The target is the gene transfer agent family protein from Brucellaceae.

Target sequence: MTEVPFSQVTQPFGDADYVFALSWAGAQEWEDKTGRSLFQTFNAMVTHQDGLVSDVREIIRIALIGGGLAPTEALKLVRRYVENRPLAETIPIALTAVEAFLFGTDGEKPEKPATDE

Starting nanobody, numbered sequentially along the chain: EVQLVESGGGLVQPGRSLTLSCAASGFTVSTYVMTWYRQAPGKQRELVAFIYRGIINYADSVKGRFTISRDNAKNSIYLQMNSLRPEDTALYYCAAAKRILDWYLGLPDYWGQGTQVTVSS

Co-folded model of the target and the binder:
Amino acid sequence: MTEVPFSQVTQPFGDADYVFALSWAGAQEWEDKTGRSLFQTFNAMVTHQDGLVSDVREIIRIALIGGGLAPTEALKLVRRYVENRPLAETIPIALTAVEAFLFGTDGEKPEKPATDE
Amino acid sequence: EVQLVESGGGLVQPGRSLTLSCAASGFTVSTYVMTWYRQAPGKQRELVAFIYRGIINYADSVKGRFTISRDNAKNSIYLQMNSLRPEDTALYYCAAAKRILDWYLGLPDYWGQGTQVTVSS
């Protein structure tokens, strides 16, 4: 049974609301591939946008997959709605997903009970 | 029920120091993005400093002179302002955002009324 990820956030993105959830495995894979700390990347995006453009795209892609989207569908969405849009529009989406992974959702009530549905 | 109350403003001579305080009620400062903004007459509001979890940052114009801090037991944040200059004259606001997105968009959830700092000879 799949549990609701602690890092789950639902955000408007492109054409709909999507579930974003960075998993430990996804975050670790991203750090291994990029050689950069996810926390350092978060800090850079928050303070002066020092992150790479590919970091925003990949964080969003990985978070969509962790939220349950098929990898091929996540790739289509980031090509359409990240690569074809100004970066300033998508940085907040990446920030929110990483925020949830690093710090949790801070106890806001979920729309549904904390049981799997 | 949610309040942010700034204090510590005043009239000071250039080169002197002030400490601003912002006491929060109705939420816990330790998990919010807590920001000091300032606005001088006829100018746009500008970010001075913020503290969020383990992240602290300053505007370039105050870096090295101002220090933001947080006291979780008092549910308060502070701005230590050293080496004050006439251009630091402004109304200083405390602001709180629950989520990083709201802070990033410049739309904090709560604002204080502000405390006036005037730096003149």
């Amino acid at each position: 049974m799949t549990e609701v990820p602690f890092s789950q956030v639902t955000q408007p993105f492109g054409d709909a609301d999507y579930v974003f959830a960075l998993s430990w495995a996804g975050a670790q894979e991203w750090e291994d591939k990029t050689g950069r700390s996810l926390f350092q990347t978060f800090n850079a995006m928050v303070t002066h946008q020092d992150g790479l453009v590919s970091d925003v795209r990949e964080i969003i892609r990985i978070a969509l997959i962790g939220g349950g989207l098929a990898p091929t569908e996540a790739l289509k969405l980031v090509r359409r709605y990240v690569e074809n849009r100004p970066l300033a529009e998508t940085i907040p989406i990446a920030l929110t997903a990483v925020e949830a992974f690093l710090f949790g959702t801070d106890g806001e009530k979920p729309e549904k009970p904390a049981t799997d549905e | 029920e949610v309040q942010l109350v700034e204090s510590g403003g005043g009239l000071v001579q250039p080169g002197r120091s002030l400490t601003l305080s912002c006491a929060a009620s109705g939420f816990t400062v330790s998990t919010y993005v807590m920001t000091w903004y300032r606005q001088a007459p006829g100018k746009q509001r500008e970010l001075v400093a913020f503290i969020y979890r383990g992240i602290i940052n300053y505007a370039d114009s105050v870096k090295g002179r101002f220090t933001i801090s947080r006291d979780n037991a008092k549910n308060s944040i502070y701005l230590q302002m050293n080496s004050l200059r006439p251009e630091d004259t402004a109304l200083y606001y405390c602001a709180a955002a629950k989520r990083i997105l709201d802070w990033y968009l410049g739309l904090p959830d709560y604002w204080g009324q502000g405390t006036q700092v005037t730096v003149s000879s």

All structures and binding effects here are computed predictions, not experimental measurements.

What does W103F/Y104L, in CDR3, do to the starting design?

Prediction: Computed binding goes up. Binder Trp103 rests on target Val46, whereas its replacement makes no lasting contact. Binder Tyr104 lies against target Ile91, Pro92 and Leu95, while leucine only grazes Val46 and Leu95. The pose shifts, and the thinner contacts do not explain the gain. This variant becomes the running best.

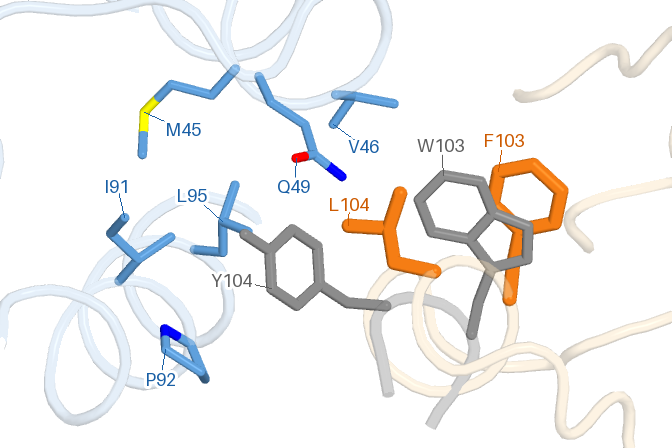
W103F/Y104L is shown with old side chains gray, new ones orange, and target residues, including Val46, Ile91 and Leu95, blue. Dashes in these pictures mark polar contacts in a single prediction; the text counts only contacts that most of the models share.

How does the running best respond to I56T/I100L?

Prediction: The pair is expected to reduce affinity greatly. Binder Ile56 has no stable contact, but Ile100 nestles against target Phe42, Val46 and Glu99, with a backbone hydrogen bond to Glu99. The variant cannot be placed reliably. Isoleucine's branching may suit this site, though neither change is tested alone.

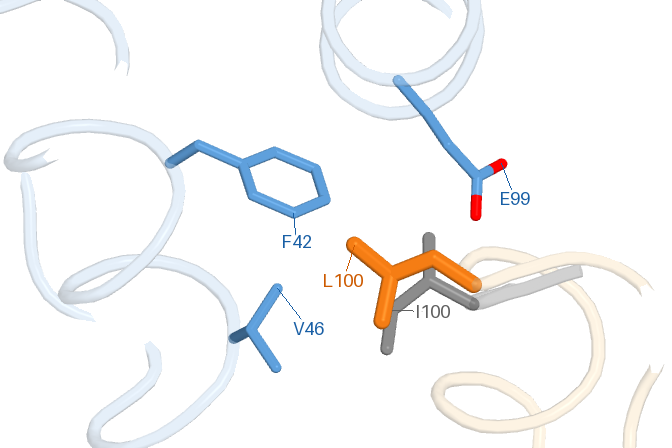
I100L is overlaid on the earlier pose beside target Phe42, Val46 and Glu99.

What follows from R53Y/L104Y?

Prediction: Computed binding is essentially unchanged, so the running best stays. Binder Tyr53, like arginine, leans on target Phe103. Binder Tyr104 reaches target Val46, His48, Ile91 and Leu95, and in the shifted pose binder Asn57 hydrogen-bonds to target Asn43. The added contacts bring no net benefit.

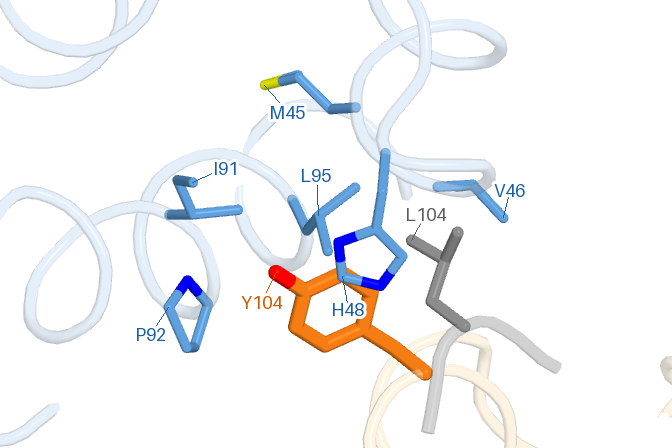
L104Y appears with target Val46, His48, Ile91 and Leu95.

How does Y52L/I55T/I100G fare?

Prediction: It is expected to hurt badly. Binder Tyr52, Ile55 and Ile100 all meet target Phe42, and Tyr52 also hydrogen-bonds to target Glu99. Shrinking all three probably strips away hydrophobic packing, but no dependable pose emerges and the blame cannot be divided.

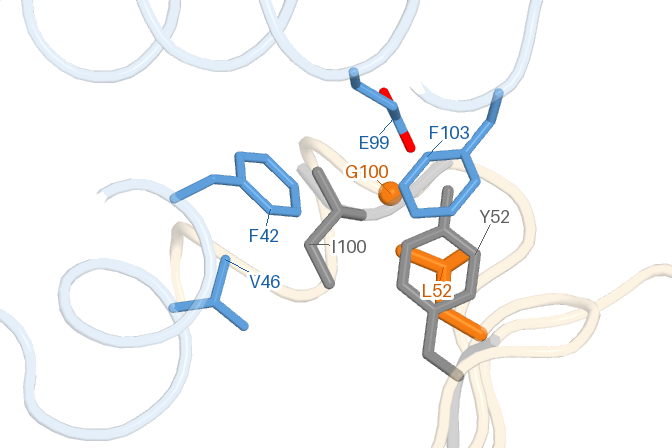
Y52L and I100G are drawn with target Phe42, Val46, Glu99 and Phe103.

What is the effect of R99G alone?

Prediction: Computed binding goes down. Arginine and glycine at this CDR3 position each only brush target Glu99, so direct contacts leave the loss unexplained. The pose moves, perhaps because glycine loosens the loop beside binder Ile100.

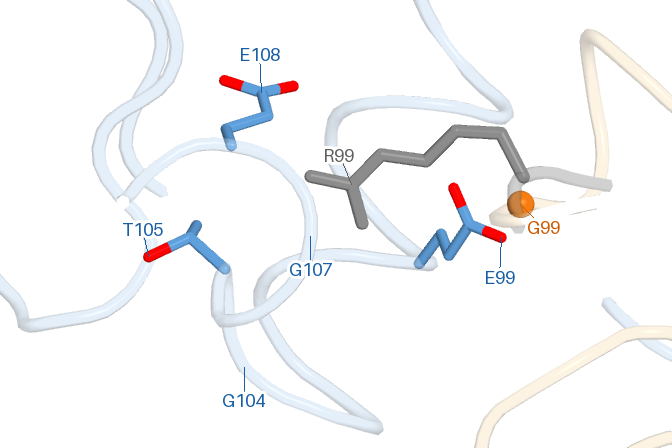
R99G is shown near target Glu99, Thr105 and Glu108.

Does L104F help or hurt?

Prediction: This change is expected to hurt. Where leucine skims the surface, binder Phe104 presses on target Val46, Gln49, Ile91 and Leu95, and binder Phe103 now meets Val46 too. The bulkier ring may push the nanobody into a less favorable pose despite touching more of the target.

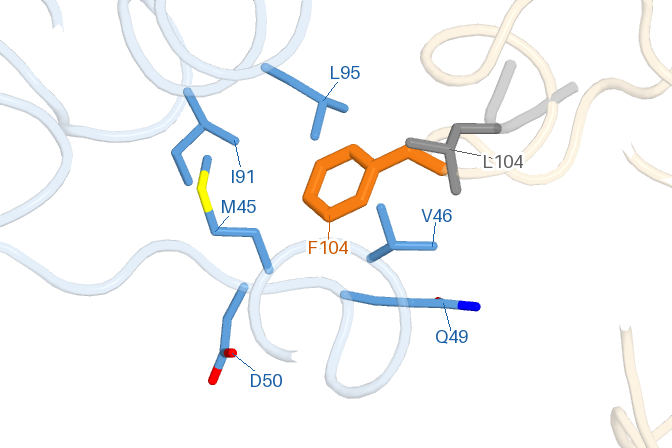
L104F appears among target Val46, Gln49, Ile91 and Leu95.

What happens with F50L/R99D?

Prediction: Computed binding falls steeply. Beforehand, binder Phe50 in CDR2 contacts target Val46, and binder Arg99 lies near target Glu99; afterward, the pose is uncertain. Losing the ring, placing aspartate near an acidic residue, or both could be responsible.

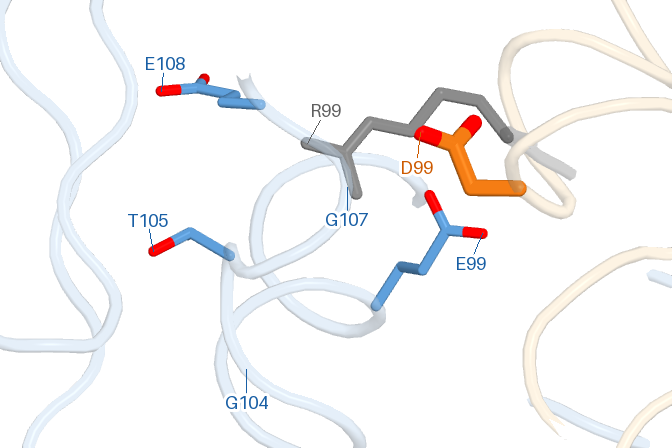
R99D is superimposed on the earlier pose near target Glu99 and Glu108.

What does Y52F do in CDR2?

Prediction: It is expected to reduce affinity sharply. The ring still contacts target Phe42, Glu99 and Phe103, but without the hydroxyl its hydrogen bond to Glu99 disappears. The pose shifts, and binder Ile100 loses target Phe42. That bond likely holds the surrounding hydrophobic contacts in register.

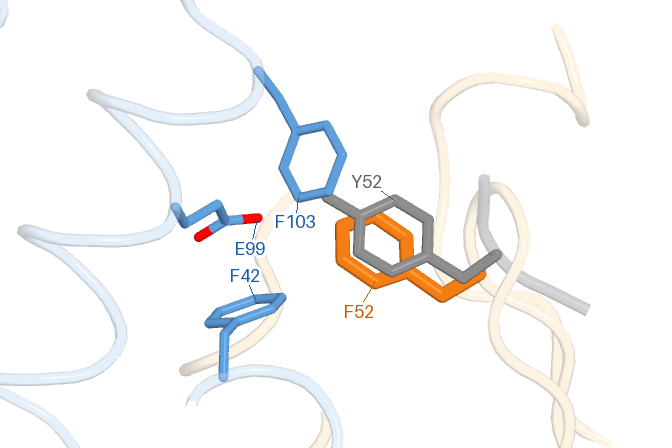
Y52F is shown against target Phe42, Glu99 and Phe103.

How does Y52R compare with the running best?

Prediction: Computed binding drops far below it. Arginine could in principle pair with target Glu99, yet no trustworthy pose results. It presumably cannot reproduce tyrosine's combination of a well-placed hydrogen bond and a ring against target Phe42 and Phe103.

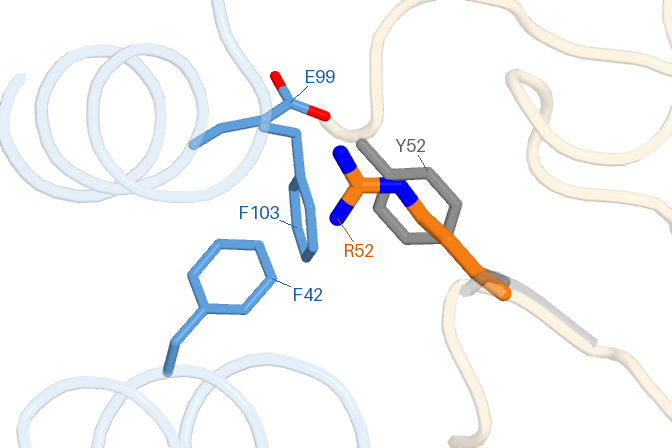
Y52R is laid over the earlier pose with target Phe42, Glu99 and Phe103.

What comes of V33Q/R53Y/R99G?

Prediction: Together these are expected to hurt severely. Binder position 33, in CDR1, has no persistent contact either way, position 53 stays on target Phe103, and position 99 still grazes target Glu99. The pose moves, but these contacts do not explain so large a loss, although R99G is unfavorable alone.

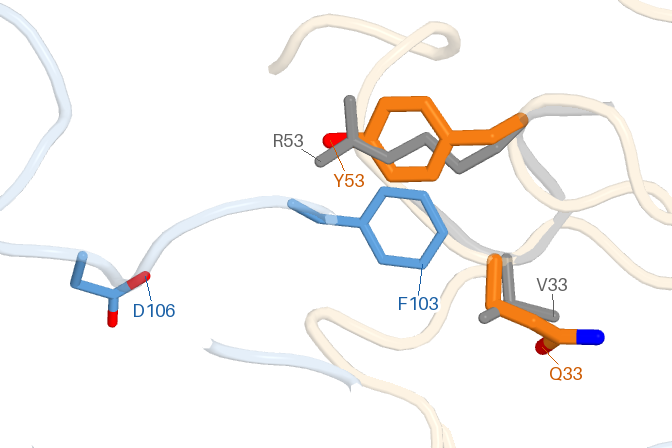
V33Q and R53Y appear with target Phe103 and Asp106.

Where does Y52R/R99Y/L101F lead?

Prediction: Computed binding goes down a long way. The variant replaces binder Tyr52, bonded to target Glu99, and binder Leu101, resting on target Pro92, and its placement is unreliable. Y52R alone does similar damage, so little can be inferred about the other changes.

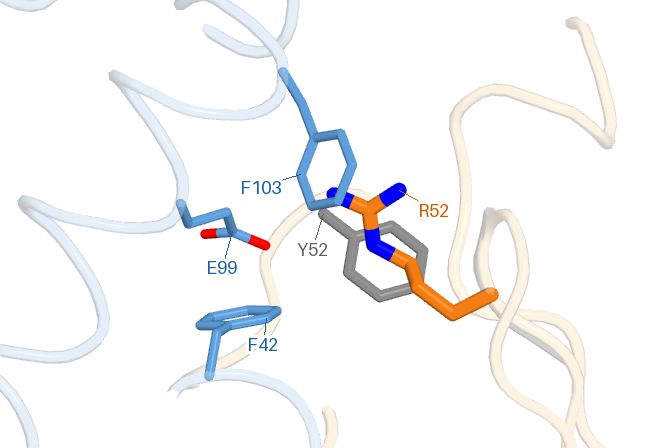
Y52R is mapped onto the earlier pose beside target Phe42, Glu99 and Phe103.

What is the result of N57D/F103H/L105N?

Prediction: The combination is expected to enhance affinity. Binder Asp57 stays against target Thr47 but loses asparagine's hydrogen bond to that backbone. Binder positions 103 and 105 make no lasting contact before or after. Elsewhere, binder Ile55 gains target Val46 and binder Leu101 gains target Leu95, so the benefit may be indirect. No single change can be credited, and all three enter the running best.

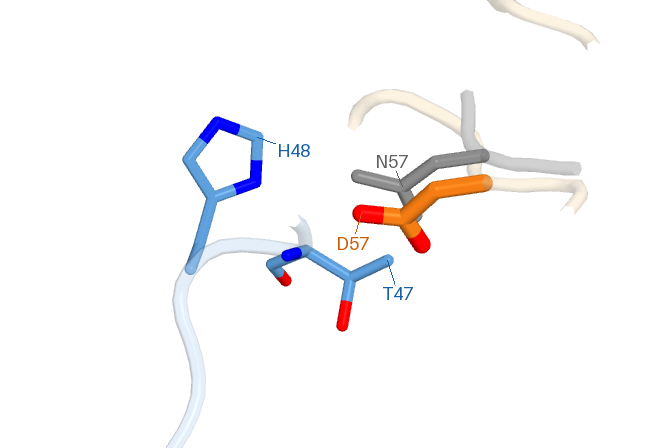
N57D is drawn beside target Thr47 and His48.

How does R53Y/R99G/L104Y perform on this background?

Prediction: It is expected to reduce affinity. Binder Arg99 now forms salt bridges with target Glu99 and Glu108, which glycine forfeits. Binder Tyr53 keeps target Phe103, while Tyr104 trades target Val46 for Ile91 and Leu95. New backbone hydrogen bonds from binder Thr31 and Lys98 to target Lys109 apparently fail to compensate.

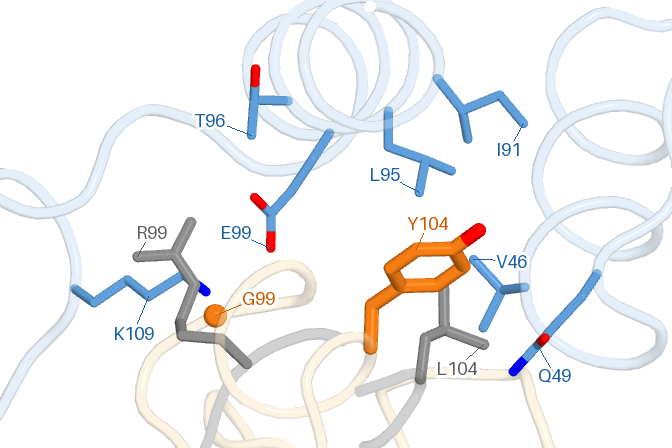
R99G and L104Y appear with target Ile91, Leu95, Glu99 and Lys109.

Which way does I100K move computed binding?

Prediction: It goes sharply down. Binder Ile100 sits against target Phe42, Val46 and Glu99, and with lysine no credible pose is found. Even with glutamate nearby, burying a charge against the two hydrophobic residues is probably costly.

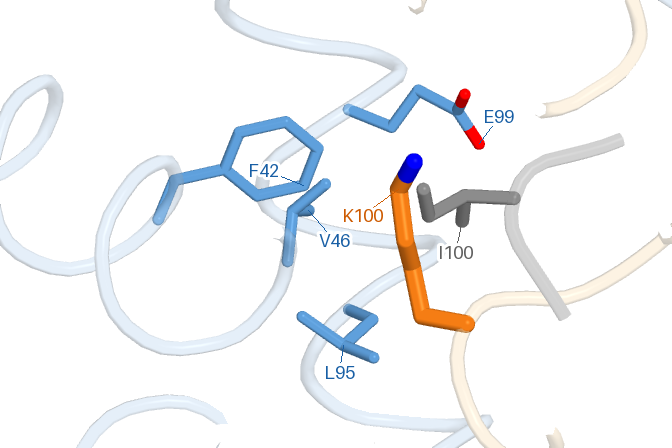
I100K is shown with target Phe42, Val46, Leu95 and Glu99.

What does R53Y do by itself?

Prediction: The change is expected to help. Both side chains contact target Phe103, but tyrosine may fit that aromatic neighbor better. The pose also adjusts, giving binder Arg99 a salt bridge to target Asp106. Companion changes or a different background may have masked this benefit earlier. R53Y joins the running best.

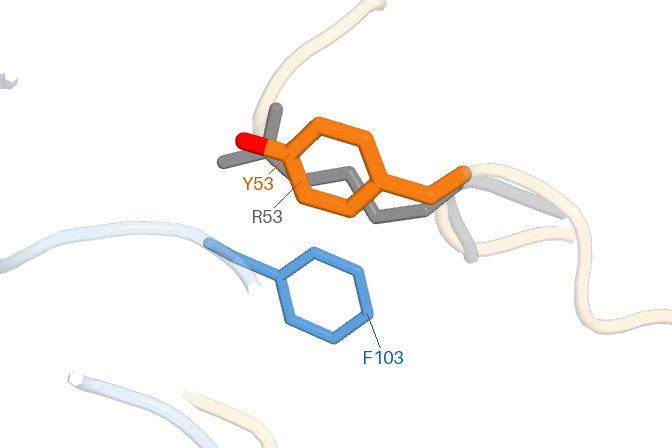
R53Y is pictured next to target Phe103.

How does I55S/R99M turn out?

Prediction: Computed binding declines heavily. Binder Ile55 covers target Phe39, Phe42, Asn43 and Val46, whereas serine offers only a hydrogen bond to Asn43. Binder Met99 touches target Glu99, Thr105, Asp106 and Lys109 but cannot keep arginine's salt bridges. Either loss may matter, even though binder Lys98 now pairs with target Asp106.

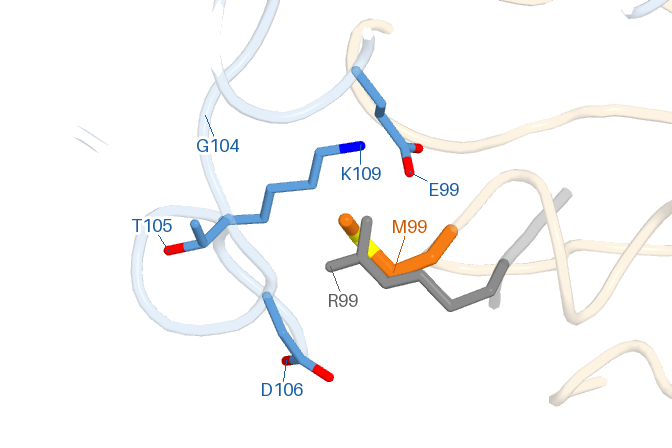
R99M appears near target Glu99, Thr105, Asp106 and Lys109.

The overall best design carries R53Y/N57D/W103H/Y104L/L105N, and its predicted binding is far better than the starting nanobody's.

Final sequence: EVQLVESGGGLVQPGRSLTLSCAASGFTVSTYVMTWYRQAPGKQRELVAFIYYGIIDYADSVKGRFTISRDNAKNSIYLQMNSLRPEDTALYYCAAAKRILDHLNGLPDYWGQGTQVTVSS

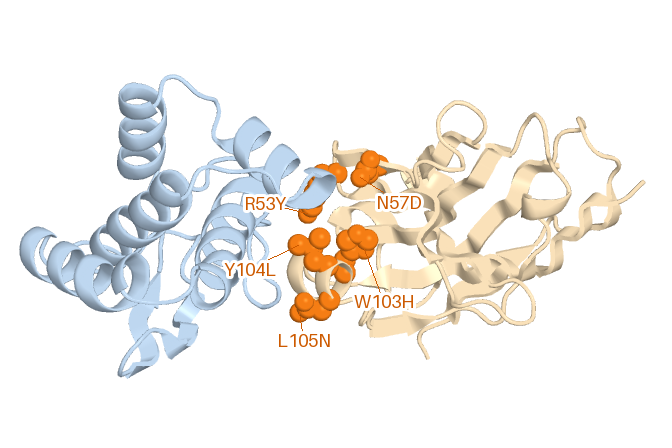
The final complex shows the target in pale blue and the binder in pale orange, with side chains that differ from the start as orange spheres.

Against this target, the predictions favor CDR2 and CDR3 covering the hydrophobic helical surface around target Phe42, Val46 and Phe103 while engaging target Glu99. The clearest preferences in the binder are tyrosine at 52, hydroxyl included, and isoleucine at 100. Tyrosine is favored at 53, as is arginine at 99, facing acidic target Glu99 and Asp106. Binder Ile55 and Leu101 add hydrophobic contact and Asp57 meets target Thr47, though none is tested alone.

The predictions disfavor replacing binder Tyr52, putting lysine at 100 or glycine at 99, and probably using small polar residues at 55. At binder position 104 they prefer leucine to phenylalanine, so extra contact alone is a poor reason to choose a larger side chain.